Target, a coil containing protein from an unclassified Caudoviricetes virus: MKRQKYVDSLKKGSVLWKVCTYITEDGRRHVDVDRFVVSSIRNLPKPYWNGHTFLRGCIKTIYVRDFDGGKLVSRFTVGDDLPRGFYTTQLQALKFAKFDVENSIKWYEEEIRVKQFSENVMAEYHEELNDHVIMLRNIKGKITKLKKANK

Starting design, a 78-residue minibinder: MRRLRRREYAEVRRRLVELLRRMAEEDPSPEAREKLSRLFELADSVSSGSLLRLVHEFGRAFGEENPYYQEMVRILYQ

Computed backbone of the complex, before any changes:
């Protein structure tokens, strides 16, 4: 699935969405639609040494941070496609996550079918495949809930 | 499969991504840069919650004799 094309309305305070996964202390894998924010849009200087002085070029850059922590999580040039997995709507982020997990399931199924892994590695691949099936179910449920909420 | 707590998962992922970054800083060939770009994208996917795939895809791209691969395996299975 392609990256989201640049949206001219992006500005400081604009919200971006990305689906992320976590493993909690109980060992269960969770899937969340995480909220990020455009914290600034500013020129990123590129110092250039011409032999006796620094010259500066500027690339207009969007800075993306966690909504609650202020941690920088991404940067991209104004006009470029958004970074992988970032979308302007929750629905598009979830659709990307569904596509990504479906492809990973196919990858694990093919590896299990064709590879001659040791017993321990094969067990790990089966466990990962099962986790991805559970993640896909959760993602599909979130899509359904979101579509109902937006009707 | 080895079950990592959220904190342990983040640290292992950070170490693996750092190895990818070090390799990229060595000015690899255009072909190697494209392979690394795909691995960085894989590290950012939802499915990268299983770092197993990231390490195995690295091994396919660069060979299992690659010192970075051997370190990634050591980090993942320590």
């Amino acid at each position: 699935m392609k990256r989201q094309k640049y949206v001219d309305s992006l500005k400081k305070g604009s919200v971006l969405w990305k689906v992320c996964t976590y493993i909690t202390e109980d060992g269960r894998r969770h899937v969340d639609v995480d909220r990020f924010v455009v914290s600034s849009i500013r020129n990123l200087p590129k110092p250039y040494w011409n032999g006796h002085t620094f010259l500066r070029g500027c690339i207009k850059t969007i800075y993306v941070r966690d909504f609650d922590g202020g941690k920088l999580v991404s940067r991209f040039t104004v006009g470029d496609d958004l970074p992988r997995g970032f979308y302007t709507t929750q629905l598009q982020a979830l659709k990307f996550a569904k596509f990504d997990v479906e492809n990973s399931i196919k990858w694990y199924e093919e590896e299990i079918r064709v590879k001659q892994f040791s017993e321990n590695v094969m067990a790990e691949y089966h466990e990962e495949l099962n986790d991805h099936v559970i993640m896909l179910r959760n993602i599909k449920g979130k899509i359904t809930k979101l579509k109902k909420a937006n009707k | 499969m080895r079950r990592l707590r959220r904190r342990e998962y983040a640290e292992v992922r950070r170490r693996l991504v750092e190895l990818l970054r070090r390799m990229a800083e060595e000015d690899p060939s255009p072909e190697a840069r494209e392979k690394l770009s795909r691995l960085f994208e894989l590290a950012d996917s939802v499915s990268s919650g299983s770092l197993l795939r990231l390490v195995h895809e690295f091994g396919r791209a660069f060979g299992e004799e690659n010192p970075y691969y051997q370190e990634m395996v050591r980090i993942l299975y320590q």

The starting site spanned target strand residues K18 to I23 and a neighbouring helical surface carrying D100, W107, Y125 and E128. All structures and outcomes here were computed, and none was tested experimentally. Each candidate was made from the best design so far and compared with it. Mutations always refer to the binder.

Candidate 1 combined M1R, D44P and R60I. M1 had grazed target E124, D44 had a backbone hydrogen bond to target K18, and R60 had a salt bridge to target E111. The binder was predicted to bind much less readily. It could not be placed reliably; proline may have distorted helix 2, and isoleucine could not keep the salt bridge.

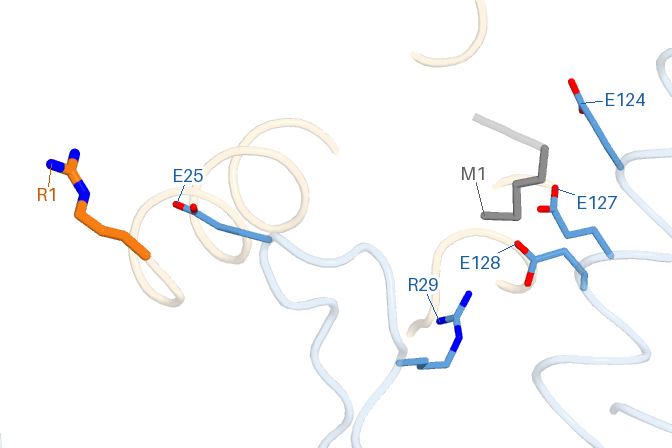
M1R overlaid on the earlier pose, with the old side chain gray, the new one orange, and target E25, R29, E124, E127 and E128 blue. Only one of the repeated predictions is pictured each time, with dashes for its possible hydrogen bonds; the text goes by what most predictions agree on, which may be fewer bonds.

Candidate 2 carried R5E and L52A. Loop residue R5 had brushed target I23, while L52 in helix 3 had rested on target Y125. The pair was predicted to underperform the starting design by a wide margin. No dependable pose emerged, but alanine plausibly gave up useful hydrophobic contact.

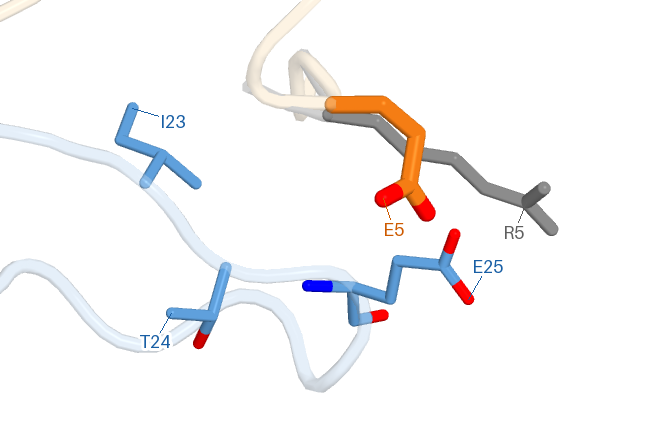
R5E overlaid on the earlier pose, with target I23, T24 and E25.

Candidate 3 paired M1K, at the lightly engaged N-terminus, with R6W in helix 1. R6 had lain against target Y22 and shared a backbone hydrogen bond with target I23. The variant lost predicted affinity. Its placement was uncertain, and tryptophan may have fitted poorly beside the strand.

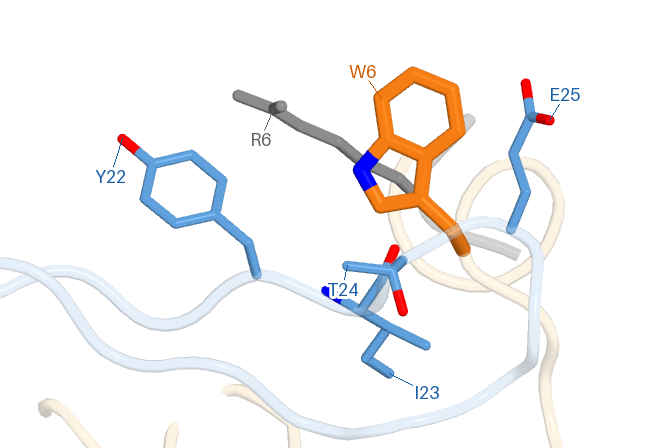
R6W with target Y22, I23, T24 and E25.

Candidate 4 made G49D and R60M in helix 3. G49 had only skimmed target T21 and R29, whereas R60 had paired with target E111. Binding was expected to be far weaker than the starting design's. The pose was unresolved; crowding at position 49 or the missing charge at 60 could have been responsible.

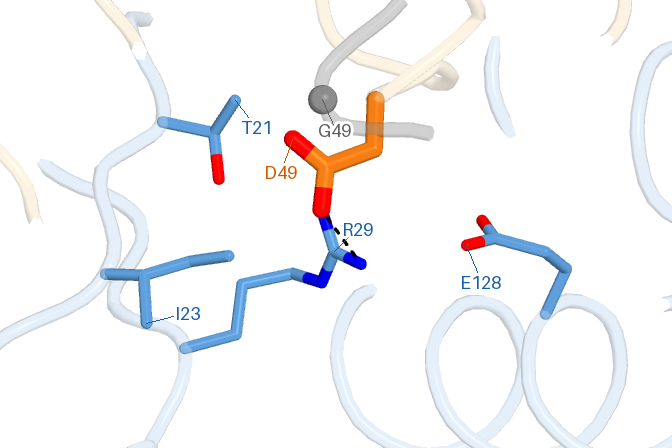
G49D with target T21, I23, R29 and E128.

Candidate 5 introduced S45T and H56N. Loop residue S45 had hydrogen-bonded to target D100, and H56 in helix 3 had both leaned on and hydrogen-bonded to target Y125. The binder was modelled as binding less readily. Its contacts were unclear, though threonine's extra methyl might have crowded the loop, and asparagine offered no ring for packing.

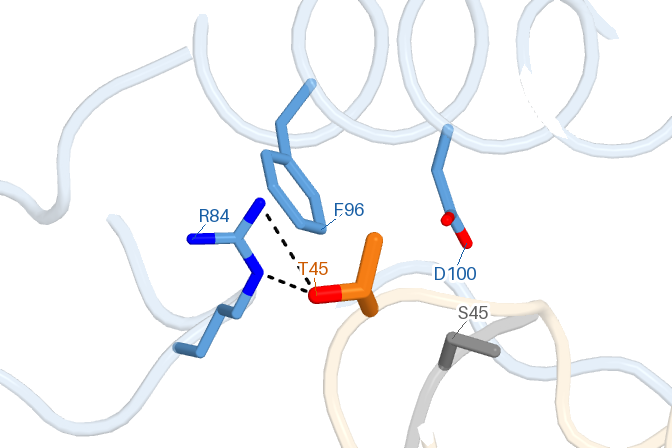
S45T with target R84, F96 and D100.

Candidate 6 reversed charges with R2E and R6D. R2 had no lasting partner, while R6 had met target Y22 and I23. It underperformed the starting design in the prediction. No pose was trustworthy, but the new carboxylates may have been repelled by acidic residues in and around the target's strands.

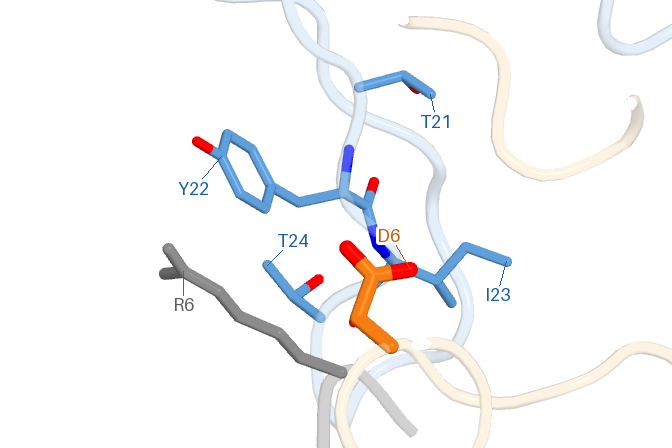
R6D overlaid on the earlier pose, with target T21, Y22, I23 and T24.

Candidate 7 changed helix 2 with F40Y and D44Q. F40 had made no consistent contact, and D44 had its backbone hydrogen bond to target K18. The variant gained a great deal of predicted affinity, and both mutations were carried forward. Y40 settled against the target loop of W49, N50 and G51, while Q44 kept the backbone bond and reached target R84. Binder L20 also met target W49, and binder R6 formed a salt bridge with target D34. Engaging the loop probably helped, though neither mutation was tried alone.

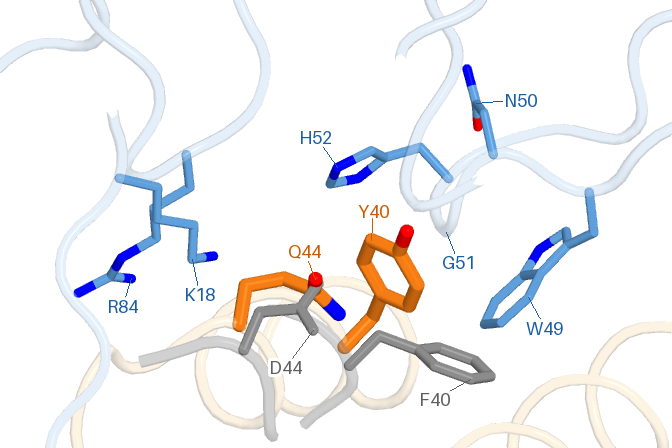
F40Y and D44Q with target K18, W49, N50, G51, H52 and R84.

Candidate 8 combined L4M, A10F and S47N. L4 had brushed target I23 and T24, A10 in helix 1 had no stable partner, and loop residue S47 had hydrogen-bonded to target H132. Binding was expected to be stronger than for the best design so far, and all three were kept. M4 paired backbones with target I23, and F10 covered target C20. N47 kept the H132 bond, added one to target D100 and touched target V101. Any of these additions could have contributed.

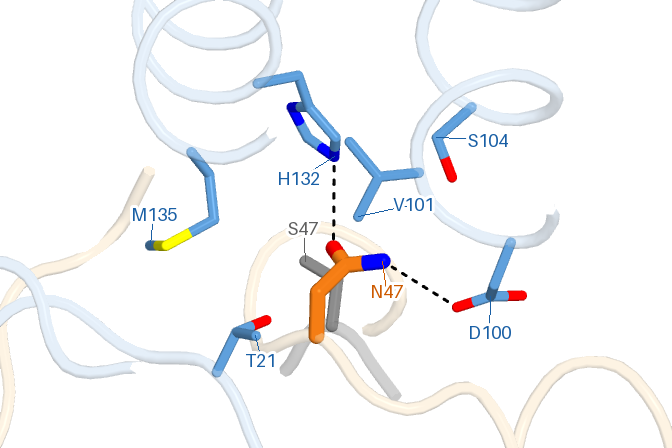
S47N with target T21, D100, V101, S104, H132 and M135.

Candidate 9 carried R6F and H56R. R6 had rested on target Y22 with salt bridges to target D32 and D34; H56 had contacted target W107 and Y125. The binder was predicted to bind less readily. F6 only grazed Y22, while R56 still met W107 and hydrogen-bonded to Y125 but no longer packed against the tyrosine. The lost salt bridges were a likely contributor.

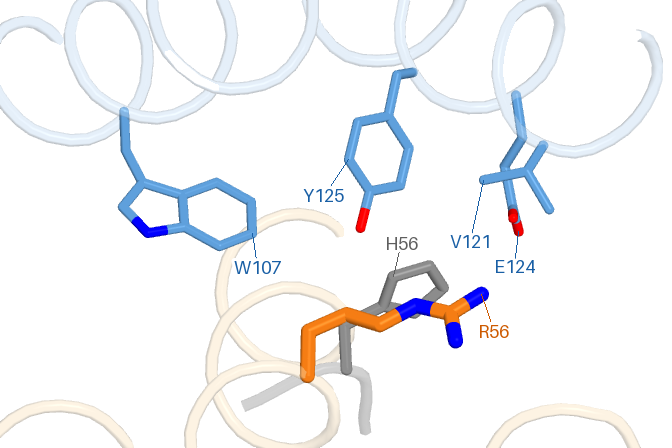
H56R with target W107, V121, E124 and Y125.

Candidate 10 made L20F and N47D. L20 in helix 1 had lain against target W49, and N47 had hydrogen-bonded to target D100 and H132. The prediction put it far behind the best design so far. F20 hardly reached W49, and D47 kept H132 but lost D100. Replacing an amide donor with a carboxylate near another carboxylate probably hurt, as may the looser loop contact.

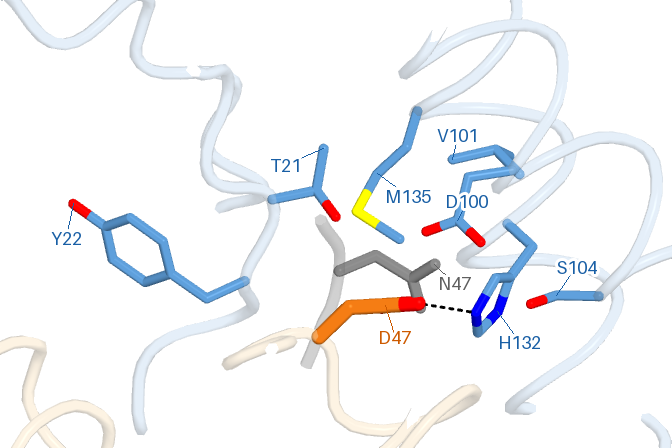
N47D with target T21, D100, V101 and H132.

Candidate 11 combined Y9Q, F10A and S45H. Both aromatic rings had sat against target C20, and S45 had bonded to target D100. Predicted affinity fell sharply. The binder had no reliable placement, perhaps because C20 was uncovered or because histidine was too large for the serine's site.

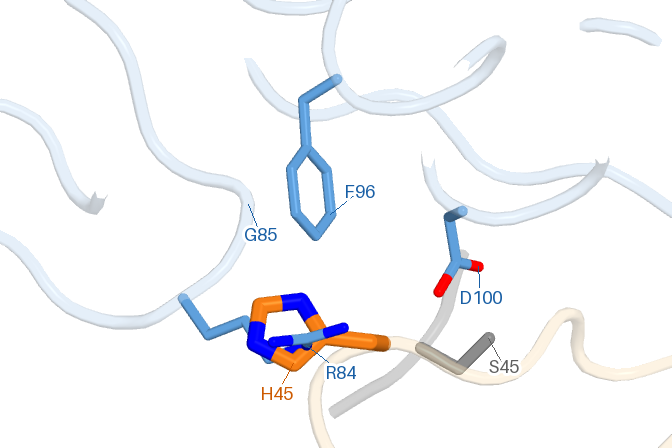
S45H overlaid on the earlier pose, with target R84, G85, F96 and D100.

Candidate 12 paired R5T with Y9F. R5 had skimmed target T24, and Y9 had rested on target C20. Binding was expected to be stronger than for the best design so far, and both mutations were kept. F9 stayed on C20, and T5 lightly touched target Y22 and T24. A close approach between binder E8 and target E25 disappeared, and binder N47 traded its bond to target D100 for one to target T21. Reduced repulsion may have helped, but the mutated residues' own contacts explained little.

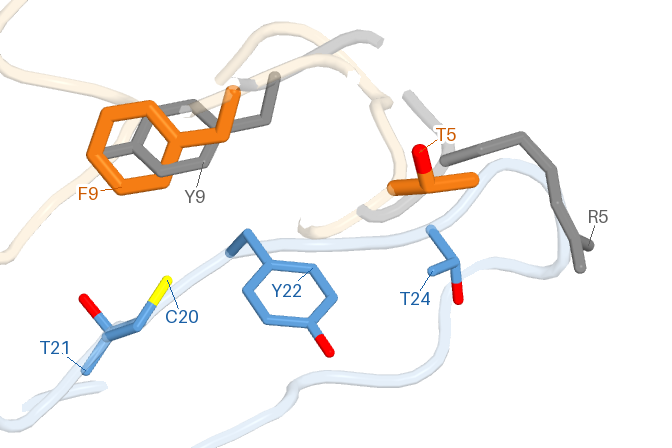
Y9F and R5T with target C20, T21, Y22 and T24.

Candidate 13 introduced R6M, E25S and L52I. R6 had salt bridges to target D34 and D66, binder E25 had lain on target F54, and L52 had met target E124 and E128. The binder was modelled as binding much less readily. No clear pose was found. Methionine could not replace the salt bridges, and the other mutations may have loosened packing.

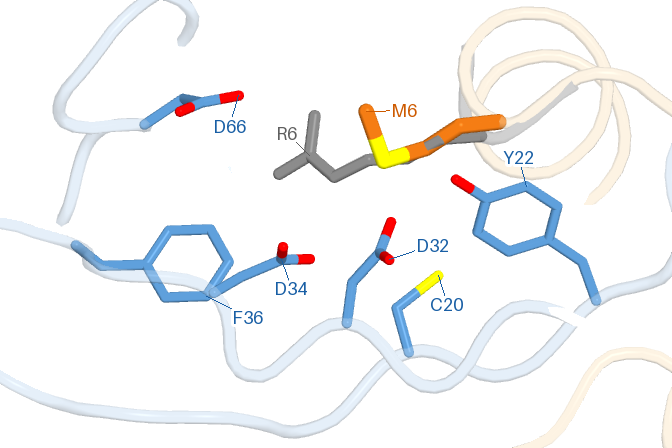
R6M overlaid on the earlier pose, with target Y22, D32, D34 and D66.

Candidate 14 combined M4R, R21L and R53M. M4 had paired backbones with target I23, R21 had spanned target W49 and F54, and R53 had lain along target W107. It was predicted to underperform the best design so far by a large margin. R4 lost the backbone pairing and L21 lost F54, although M53 contacted target S104, W107 and Y108. Binder M1 also let go of target I23, E128 and D131, suggesting that a displaced N-terminus was part of the cost.

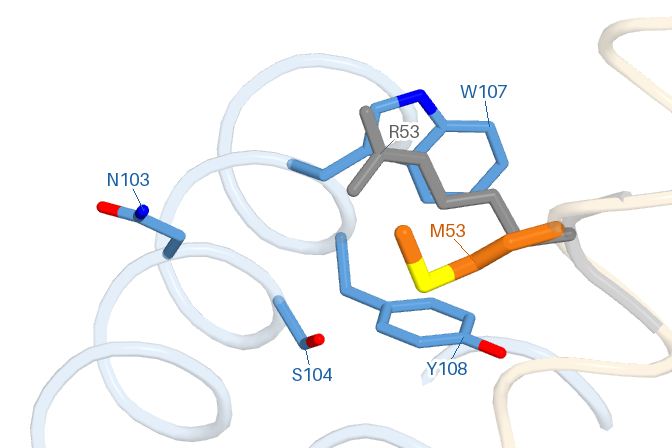
R53M with target N103, S104, W107 and Y108.

Candidate 15 carried E41L and S48H. E41 in helix 2 had a salt bridge to target R3 and a hydrogen bond to target H52. S48 in helix 3 had paired backbones with target T21 and touched target Y22. The variant lost considerable predicted affinity. H48 kept those contacts, but L41 merely brushed target R84, and binder M1 lost its packing. The missing polar contacts probably mattered, and histidine may have displaced the N-terminus.

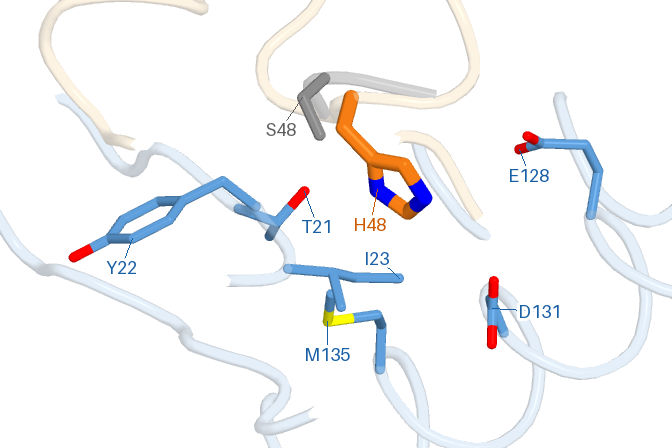
S48H with target T21, Y22, I23, E128, D131 and M135.

Candidate 16 made R6N and L20W. R6 had engaged target Y22, D34 and D66, and L20 had sat against target W49. Binding was expected to be far weaker than for the best design so far. The pose was uncertain, but asparagine lacked arginine's reach and charge, and tryptophan may have crowded the target loop.

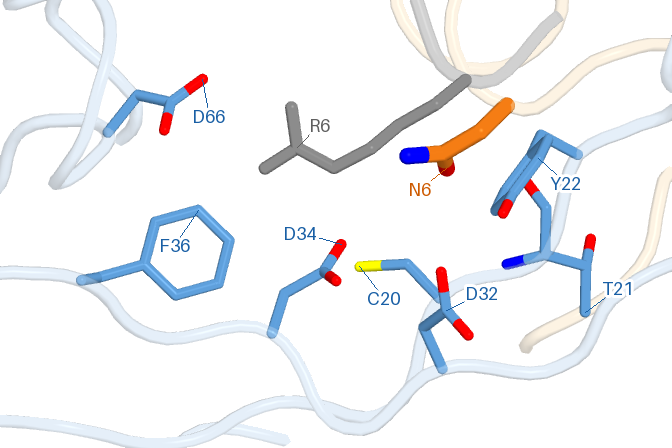
R6N with target Y22, D32, D34 and D66.

Candidate 17 introduced S48F and R53F. S48 had adjoined target T21 and Y22, and R53 had rested on target W107. The binder was predicted to bind much less readily. Its new contacts could not be established; a bulky ring at 48 might have obstructed the close approach to the strand.

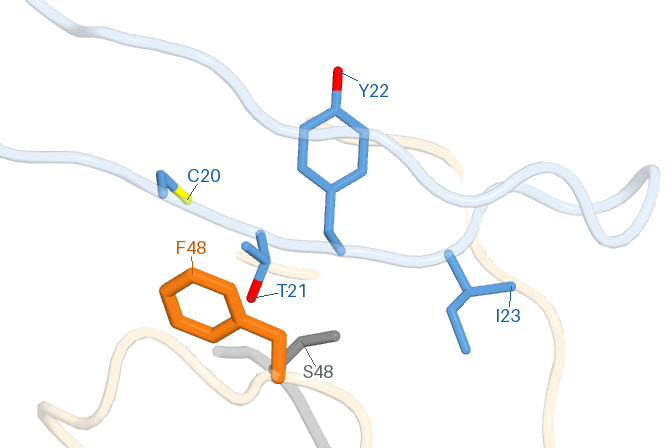
S48F with target C20, T21, Y22 and I23.

Candidate 18 paired N47F with S48E. N47 had hydrogen-bonded to target T21 and H132, and S48 had paired backbones with T21. In the prediction it fell far short of the best design so far. F47 lay against target T21, D131, H132 and M135, but both positions lost their hydrogen bonds. The added packing apparently could not compensate.

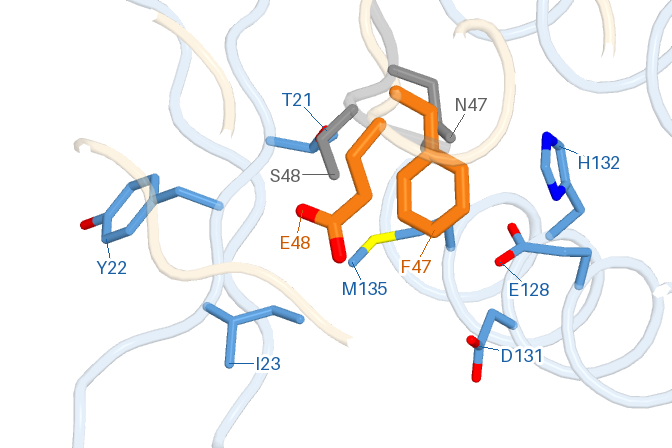
N47F and S48E with target T21, I23, D131, H132 and M135.

Candidate 19 carried M1F and E25I. M1 had nestled against target I23, D131 and H132, and binder E25 against target F54. The variant lost predicted affinity. F1 added target Y22 and M135, I25 stayed on F54, and binder N47 lost its hydrogen bond to target T21. That loss may have mattered, but the contacts gave no clear explanation.

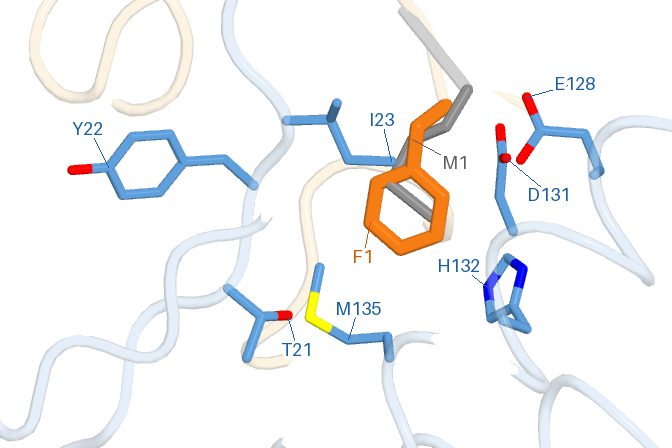
M1F with target Y22, I23, E128, D131, H132 and M135.

The best design overall was candidate 12, which carried L4M, R5T, Y9F, A10F, F40Y, D44Q and S47N. It had a confidently modelled interface and was predicted to bind far better than the start.

Final sequence: MRRMTRREFFEVRRRLVELLRRMAEEDPSPEAREKLSRLYELAQSVNSGSLLRLVHEFGRAFGEENPYYQEMVRILYQ

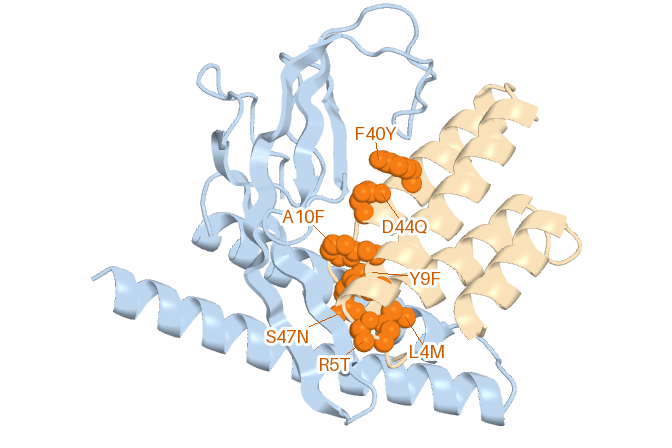
The final complex, with the target pale blue, the binder pale orange and the side chains changed from the start as orange spheres.

The predictions favored a binder that held the target's strand, aromatic loop and helices together, although mutations always came in groups, so individual preferences remained inferences. Along the strand, they favored backbone pairing from binder M4 and a small S48, aromatic F9 and F10 over target C20, and a long, positive R6 reaching target D34 and D66. Around the target's W49 to F54 loop, they favored binder Y40, a moderately sized L20 and an acidic E41, with a neutral Q44 beside target R84. Against the helices, they favored compact hydrogen-bonding side chains at binder S45 and N47, packing from binder L52, R53 and H56, and a positive R60 opposite target E111.

The changes to avoid were those found in candidates with weaker predicted binding: replacing binder M1, R6, E41 or R60, enlarging positions 20, 45 or 48, and putting aspartate or phenylalanine at 47. Extra hydrophobic contact was not favored where it came at the expense of existing hydrogen bonds.